# Changing a nanobody against a bacterial PBS lyase

The target, a bacterial PBS lyase: MRNKKDTYISKEDFIKVIADFIEMGHIENIAAMFRQDKENYLLCGDLISDERYMVRIGMAVLFEELSRCNPHDLPLAIPSLRAKLRSETNYVRGDAATLLGIIGTDEAREPLKSLLNDPDRQVVEIVQDILSCP

The starting binder, a nanobody: EVQLVESGGGLVQAGGSLRLFCAASGFISDAAILAWLRQAPGKRREWVALIMGRDPTKYADSVKDRFTISRDNAKNTVSLQMNSLKPEDTAIYFCARLGVFDSDLWGQGTQVTVSS

Here is the predicted structure of the unmutated complex.
Amino acid sequence: MRNKKDTYISKEDFIKVIADFIEMGHIENIAAMFRQDKENYLLCGDLISDERYMVRIGMAVLFEELSRCNPHDLPLAIPSLRAKLRSETNYVRGDAATLLGIIGTDEAREPLKSLLNDPDRQVVEIVQDILSCP
Amino acid sequence: EVQLVESGGGLVQAGGSLRLFCAASGFISDAAILAWLRQAPGKRREWVALIMGRDPTKYADSVKDRFTISRDNAKNTVSLQMNSLKPEDTAIYFCARLGVFDSDLWGQGTQVTVSS
């Protein structure tokens, strides 16, 4: 990803490495990595798009841990998560909404309002639950 | 500015063993993901072994049970024990600390040649 035209580990490969460790259950190690390097928050949209159920569950666990330990940094994930609210895949939209709900700031909650009209009933229910909490 | 330097490569007969070493010139976080990668002539660079912190490891299927990655934080080194080497393992081996965007660090590589 530097020096020459050829990067030797792509962003996509790095995301896969993180997702693999999440699937393996190493959430605490991933949380430590996020605390050390805040640029990892930019990858959250890609991570929540993983088709593997255990990766998506692990992301929610990660966000709950980070919300307890580093709540100030969670908003760094908002741009990439917001982009996934328009995913063609319903569970990606729902899981992105859930993570934005864990962040809980006004900036995170504002884009959720457009999902109240989502064609997927479960996405609507997720967003209604998030937004009904003061 | 941390630098990574690989060593331990060479020529070895099939079935033999080699141990590669990677020394870091400065601090590497305990949370970092360190990797050994390899690139054979005409092929894309591929990861072969990953270590996260000191405990979780992951191996490419082609080297599983033959290669062992380990990290010594006190010596600031990462090593790759390579056993039961095959000609297909011939490549330049690189040590890396993985990172997002421009934050990854790479060594210059060390040649491993496995003769049949």

The site is mostly helical. The target's Phe14, Val17, Phe21 and Met33 offer a hydrophobic surface, accompanied by polar residues such as Asn29, Gln36, Asp37 and Glu39 and by a loop that includes Thr7, Tyr8 and Ile9. The binder meets it with three variable loops, CDR1 to CDR3, and part of its framework. Numbering runs sequentially along each chain and follows no antibody scheme.

Every structure, gain, loss and neutral effect described here is computed rather than measured. Each trial changes binder residues in the parent, the best design so far, and is compared with it.

## Trial 1: Tyrosine in place of Met52

With tyrosine in place of Met52, the binder ends up binding far worse in the prediction. In the parent, this CDR2 methionine lies against the target's Phe21, Asn29, Ile30 and Met33. The variant cannot be placed reliably on the target, perhaps because a rigid ring does not fit where a flexible chain does. Methionine stays.

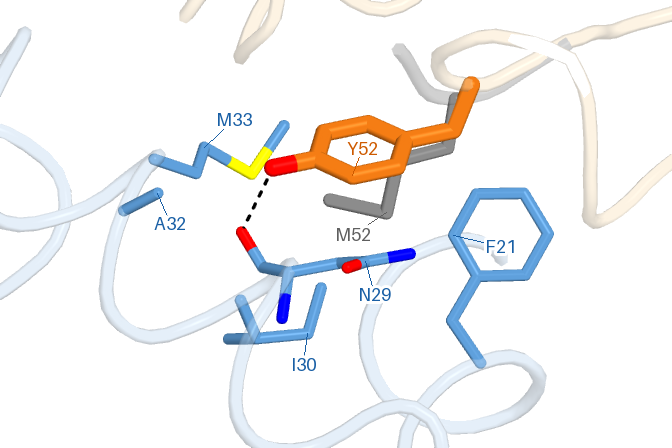
Tyrosine (orange) in place of Met52 (gray), with target residues Phe21, Asn29, Ile30 and Met33 in blue. In every panel, a dashed line is a polar contact in that particular model; the description keeps to bonds found in a majority of the models.

## Trial 2: Serine in place of Phe101

Serine in place of Phe101 probably makes little difference to predicted binding. The CDR3 phenylalanine touches the target's Lys11 and Leu42, whereas serine finds no lasting partner. The ring's contacts therefore seem dispensable. The parent is kept.

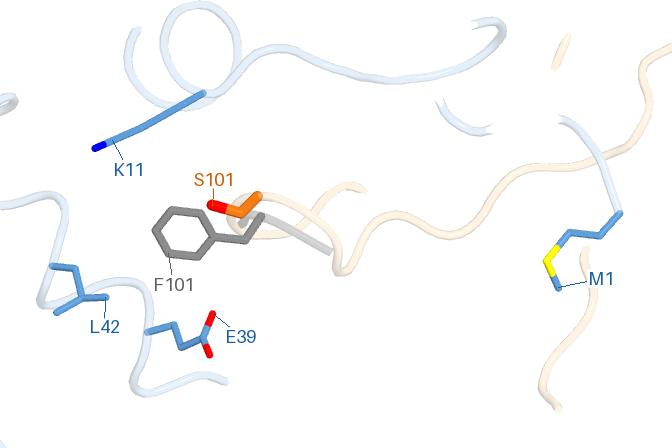
Serine in place of Phe101, with target residues Lys11, Glu39 and Leu42.

## Trial 3: Methionine in place of Ile33, glutamate in place of Leu50

When you put methionine in place of Ile33 and glutamate in place of Leu50, predicted affinity falls steeply. Both original residues touch the target's Val17; Ile33, in CDR1, also reaches target Met33, and Leu50, in CDR2, reaches target Phe21. No dependable complex emerges for the variant. Burying a charge on this oily surface is a plausible cause, but neither change is tested alone. Both are dropped.

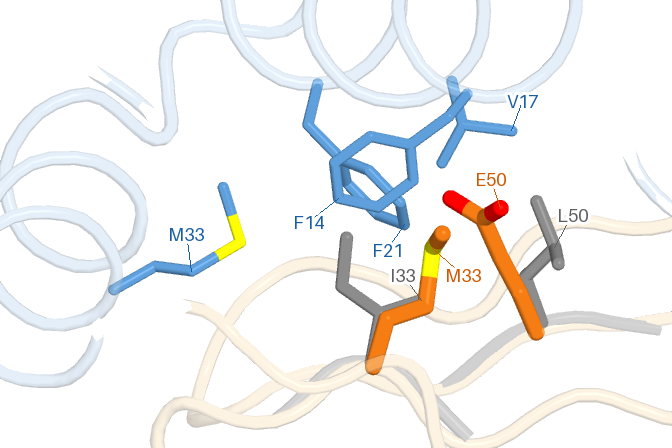
Methionine in place of Ile33 and glutamate in place of Leu50, overlaid on the parent's pose, with target residues Val17, Phe21 and Met33.

## Trial 4: Valine in place of Pro56, glutamine in place of Asp104

Valine in place of Pro56, together with glutamine in place of Asp104, likely favors complex formation in the model. In CDR2, valine keeps proline's contacts with the target's Phe21 and His26. In CDR3, aspartate only grazes target Ile9, while glutamine hydrogen-bonds to that residue's backbone and rests against target Tyr8. The binder's Phe101 loses contact with target Lys11.

Glutamine's longer reach and hydrogen-donating amide may explain the gain, although valine could also contribute. Both changes enter the parent.

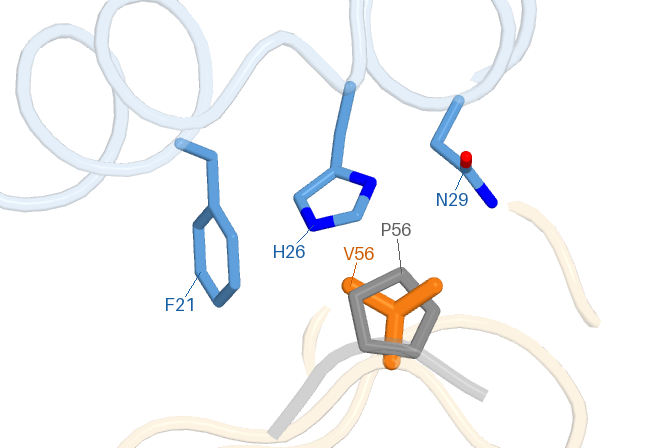
Valine in place of Pro56, with target residues Phe21, His26 and Asn29.

## Trial 5: Threonine in place of Gly99, proline in place of Ser103

Per the model, threonine in place of Gly99 with proline in place of Ser103 probably lowers affinity. Both lie in CDR3. Threonine, like glycine, only brushes the target's Phe14. Proline exchanges serine's hydrogen bond to target Asp37 for contact with target Thr7. The target's Ile9 also loses its hydrogen bond with binder Gln104 and its contact with binder Trp106, suggesting that a stiffer loop disturbs its neighbors. Neither change is kept.

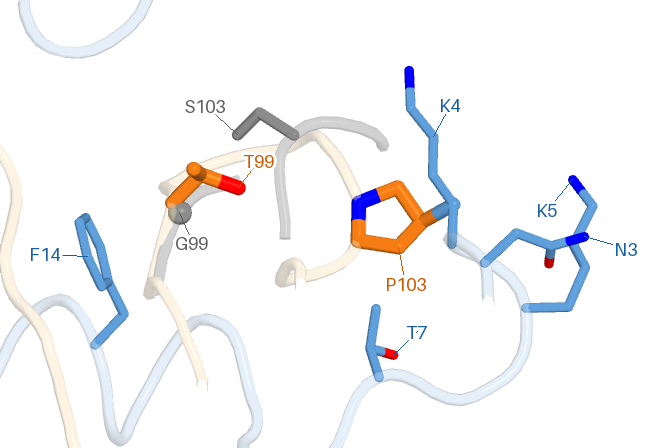
Threonine in place of Gly99 and proline in place of Ser103, with the parent overlaid on the new pose, alongside target residues Thr7 and Phe14.

## Trial 6: Alanine in place of Ser29, isoleucine in place of Leu98

In the calculations, alanine in place of Ser29 with isoleucine in place of Leu98 appears to compromise binding. Alanine preserves the CDR1 contact with the target's Gln36. In CDR3, isoleucine keeps target Phe14 but trades target Ile9 for Val17, and the binder's Trp47 now touches both of these. The contacts do not clearly explain the loss. The parent stands.

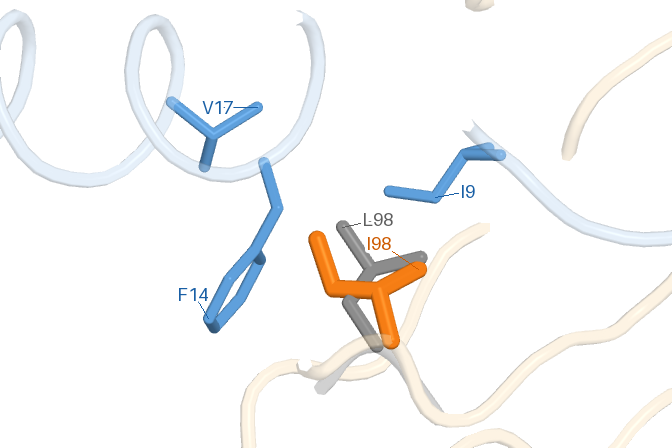
Isoleucine in place of Leu98, with target residues Ile9, Phe14 and Val17.

## Trial 7: Valine in place of Ala31, arginine in place of Gly99

As for valine in place of Ala31 with arginine in place of Gly99, the binder is predicted to end up binding far worse. Valine retains alanine's CDR1 contacts with the target's Ala32 and Gln36. Where glycine skims target Phe14, arginine forms a salt bridge with target Asp37. Binder Phe101 regains target Lys11, but binder Gln104 loses target Tyr8. Crowding or loop strain may outweigh the new charge pair. Both changes are discarded.

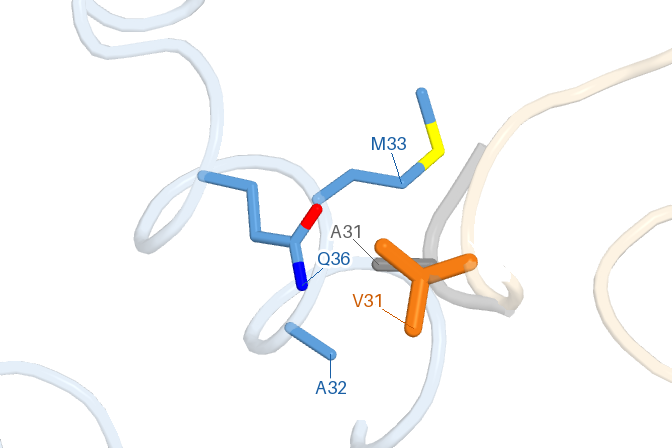
Valine in place of Ala31, with target residues Ala32, Met33 and Gln36.

## Trial 8: Proline in place of Gly99

Proline in place of Gly99 likely disfavors complex formation, by a large computed margin. Proline sits more fully against the target's Phe14, but the binder shifts: its Arg45 loses both packing and a hydrogen bond with target Thr7, and its Leu50 leaves target Phe21. Since all three replacements of Gly99 accompany losses, the loop may need glycine's small size or backbone freedom, though only proline is tested alone. Glycine stays.

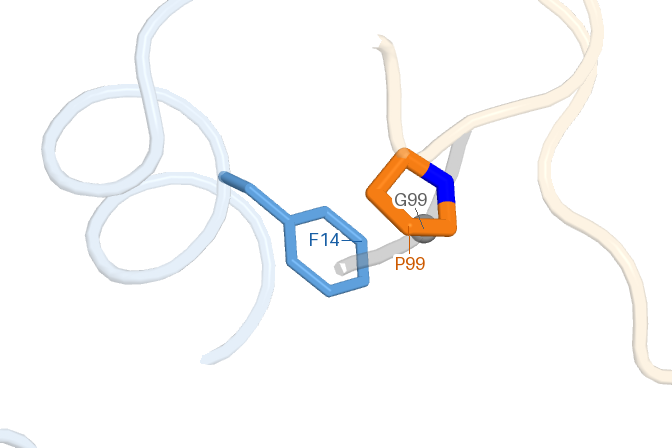
Proline in place of Gly99, with target residue Phe14.

## Trial 9: Phenylalanine in place of Gln104

When you put phenylalanine in place of Gln104, computed affinity falls sharply. The ring touches the target's Ile9 but cannot hydrogen-bond to its backbone, and glutamine's contact with target Tyr8 disappears. Binder Trp106 also loses target Ile9. This stretch of target backbone seems to prefer a polar partner, and glutamine is retained.

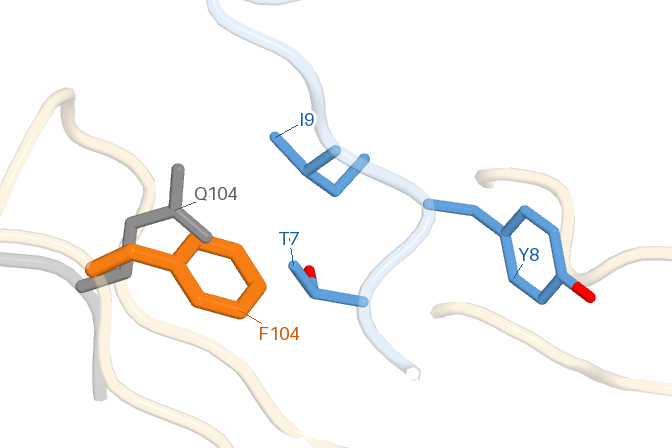
Phenylalanine in place of Gln104, with target residues Thr7, Tyr8 and Ile9.

## Trial 10: Tyrosine in place of Ala32

Tyrosine in place of the binder's Ala32 likely favors formation of the modelled complex. This CDR1 alanine has no consistent partner, whereas tyrosine reaches the target's Gln36. The added packing apparently outweighs two side effects: binder Asp102 comes near the similarly charged target Glu39, and binder Arg45 stops packing against target Thr7. Tyrosine is carried forward.

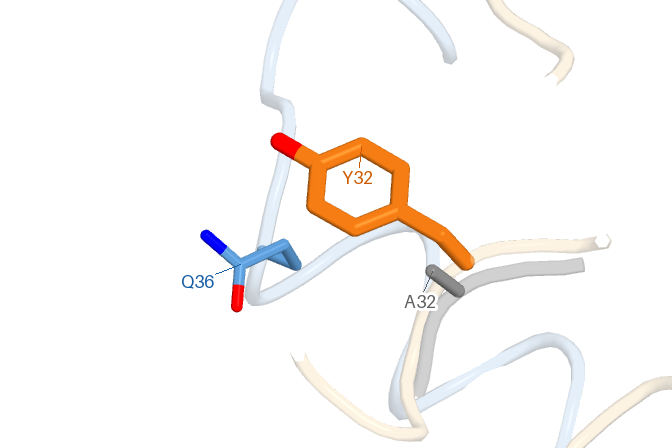
Tyrosine in place of the binder's Ala32, with target residue Gln36.

## Trial 11: Isoleucine in place of Tyr32, glutamine in place of Ser103

Per the model, isoleucine in place of Tyr32 with glutamine in place of Ser103 probably lowers affinity. Tyrosine's packing gives way to glancing contact with the target's Met33 and Gln36. Glutamine grazes target Asp37 and Glu39 without making serine's hydrogen bond. Binder Phe101 gains target Leu42, and binder Asp102 no longer approaches target Glu39, yet these apparently do not compensate. Either change could be responsible, and neither is adopted.

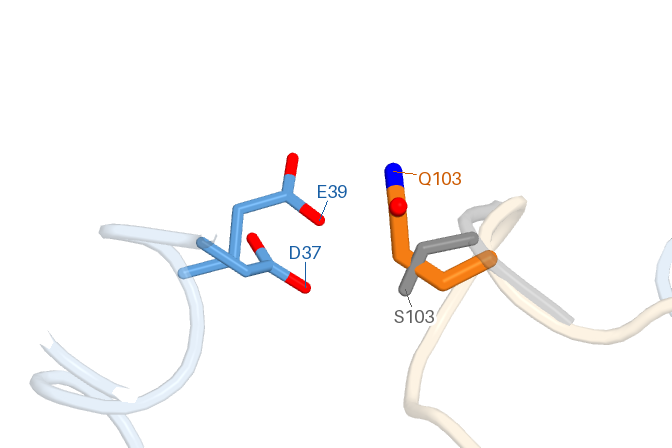
Glutamine in place of Ser103, with target residues Asp37 and Glu39.

## Trial 12: Asparagine in place of Ser103

In the calculations, asparagine in place of Ser103 appears to be neutral. Its short amide hydrogen-bonds to the target's Asp37, as serine's hydroxyl does, and binder Phe101 picks up target Lys11. The parent keeps serine.

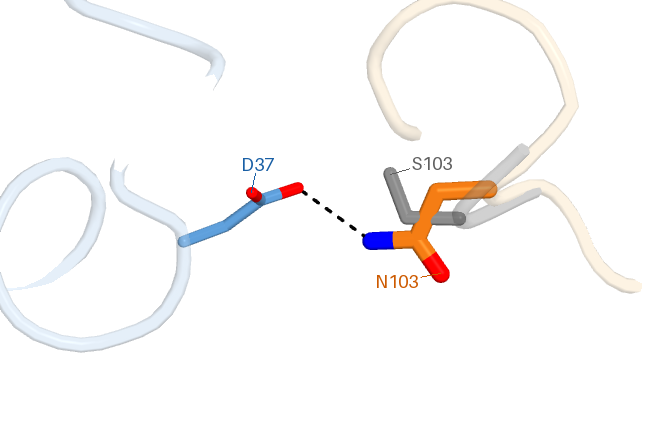
Asparagine in place of Ser103, with target residue Asp37.

## Trial 13: Glycine in place of Ser103

With glycine in place of Ser103, the binder is expected to bind about as well as before. The hydrogen bond to the target's Asp37 vanishes, as does the close approach of binder Asp102 to target Glu39. Binder Arg45 regains target Thr7 but nears the positively charged target Arg2.

Serine stays, although its hydrogen bond seems optional. Loss of that bond alone is therefore unlikely to explain trials 5 and 11.

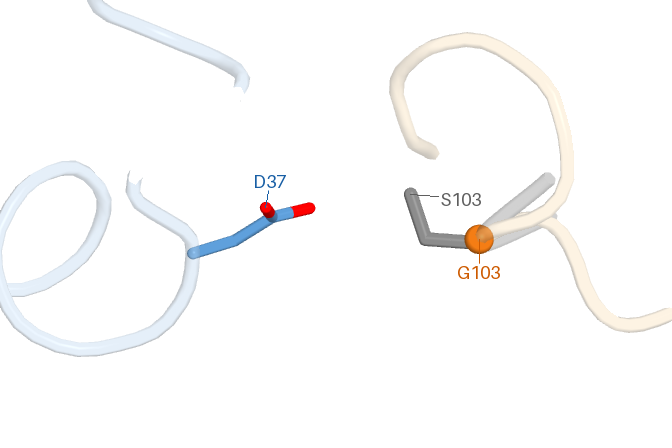
Glycine in place of Ser103, with target residue Asp37.

## Trial 14: Isoleucine in place of Met52, glycine in place of Phe101

Isoleucine in place of Met52 with glycine in place of Phe101 probably improves predicted binding. In this parent, methionine touches the target's Phe21, Asn29 and Ile30; isoleucine keeps the first two and reaches target Met33 instead of the third. Glycine gives up most of phenylalanine's contact with target Thr7, and binder Asp102 is no longer close to target Glu39.

A compact hydrophobic fit, reduced repulsion or both could account for the gain. The pair joins the parent.

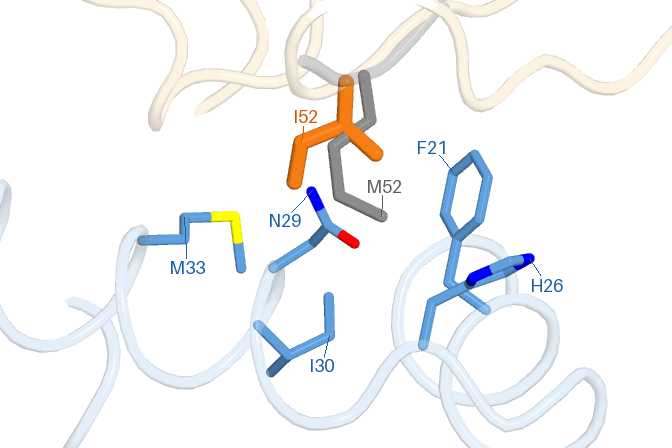
Isoleucine in place of Met52, with target residues Phe21, Asn29, Ile30 and Met33.

## Trial 15: Valine in place of Leu50, phenylalanine in place of Leu98

When you put valine in place of Leu50 and phenylalanine in place of Leu98, predicted affinity falls greatly. In the parent, Leu50 covers the target's Val17 and Phe21, and Leu98 covers the target's Ile9 and Phe14. The variant's placement is too uncertain to assign contacts. Valine may leave a gap, or phenylalanine may crowd the surface. Both leucines remain.

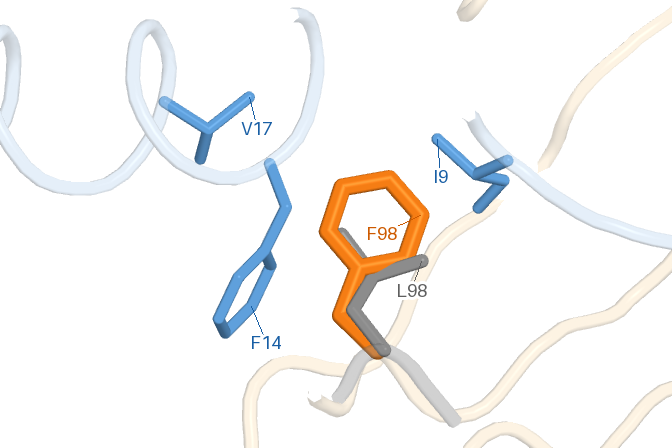
Phenylalanine in place of Leu98, with target residues Ile9, Phe14 and Val17.

## Trial 16: Glycine in place of Ile52

Glycine in place of Ile52 is predicted to strongly disfavor complex formation. Packing against the target's Phe21, Asn29 and Met33 dwindles to faint contact with the first two. The binder's Ser29 loses its hydrogen bond to target Gln36, and binder Arg45 and Lys58 lose target Tyr8 and Phe21, respectively. New contacts, including a backbone hydrogen bond from binder Gly53 to target Asn29, apparently cannot replace the hydrophobic side chain. Isoleucine is kept.

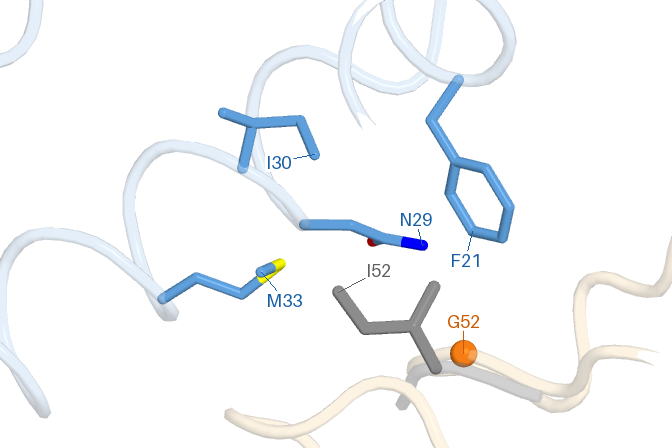
Glycine in place of Ile52, with target residues Phe21, Asn29, Ile30 and Met33.

## The final design

The best design comes from trial 14 and is predicted to bind far better than the start. It carries tyrosine in place of Ala32, isoleucine in place of Met52, valine in place of Pro56, glycine in place of Phe101 and glutamine in place of Asp104.

Its sequence: EVQLVESGGGLVQAGGSLRLFCAASGFISDAYILAWLRQAPGKRREWVALIIGRDVTKYADSVKDRFTISRDNAKNTVSLQMNSLKPEDTAIYFCARLGVGDSQLWGQGTQVTVSS

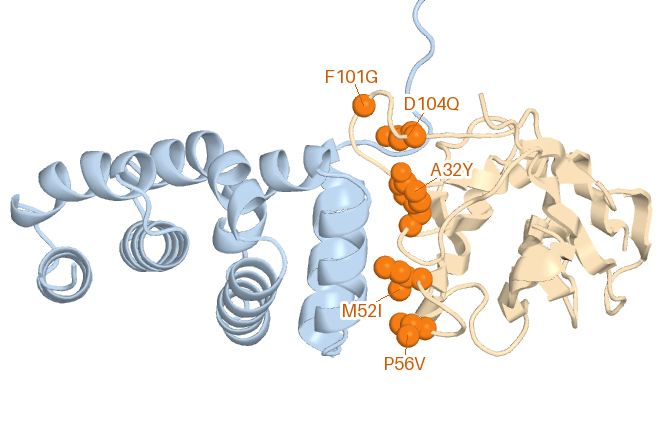
The final complex, with the target pale blue, the binder pale orange and the changed side chains as orange spheres.

## What this target wants from a binder

The predictions favor medium-sized aliphatic side chains over the target's Ile9, Phe14, Val17, Phe21 and Met33, supplied by the binder's Ile33, Leu50, Ile52, Leu98 and Val100. The evidence is clearest at binder position 52, which accepts methionine or isoleucine but neither tyrosine nor glycine.

Around this core, they favor tyrosine at binder position 32 to reach target Gln36, glutamine at 104 to hydrogen-bond with the target backbone at Tyr8 and Ile9, and glycine at binder position 99. The binder needs no ring at 101 and tolerates serine, asparagine or glycine at 103.

They argue against proline at binder position 99 and phenylalanine at 104 and, on the weaker evidence of paired changes, against altering the charge, size or branching of the binder's Leu50 and Leu98.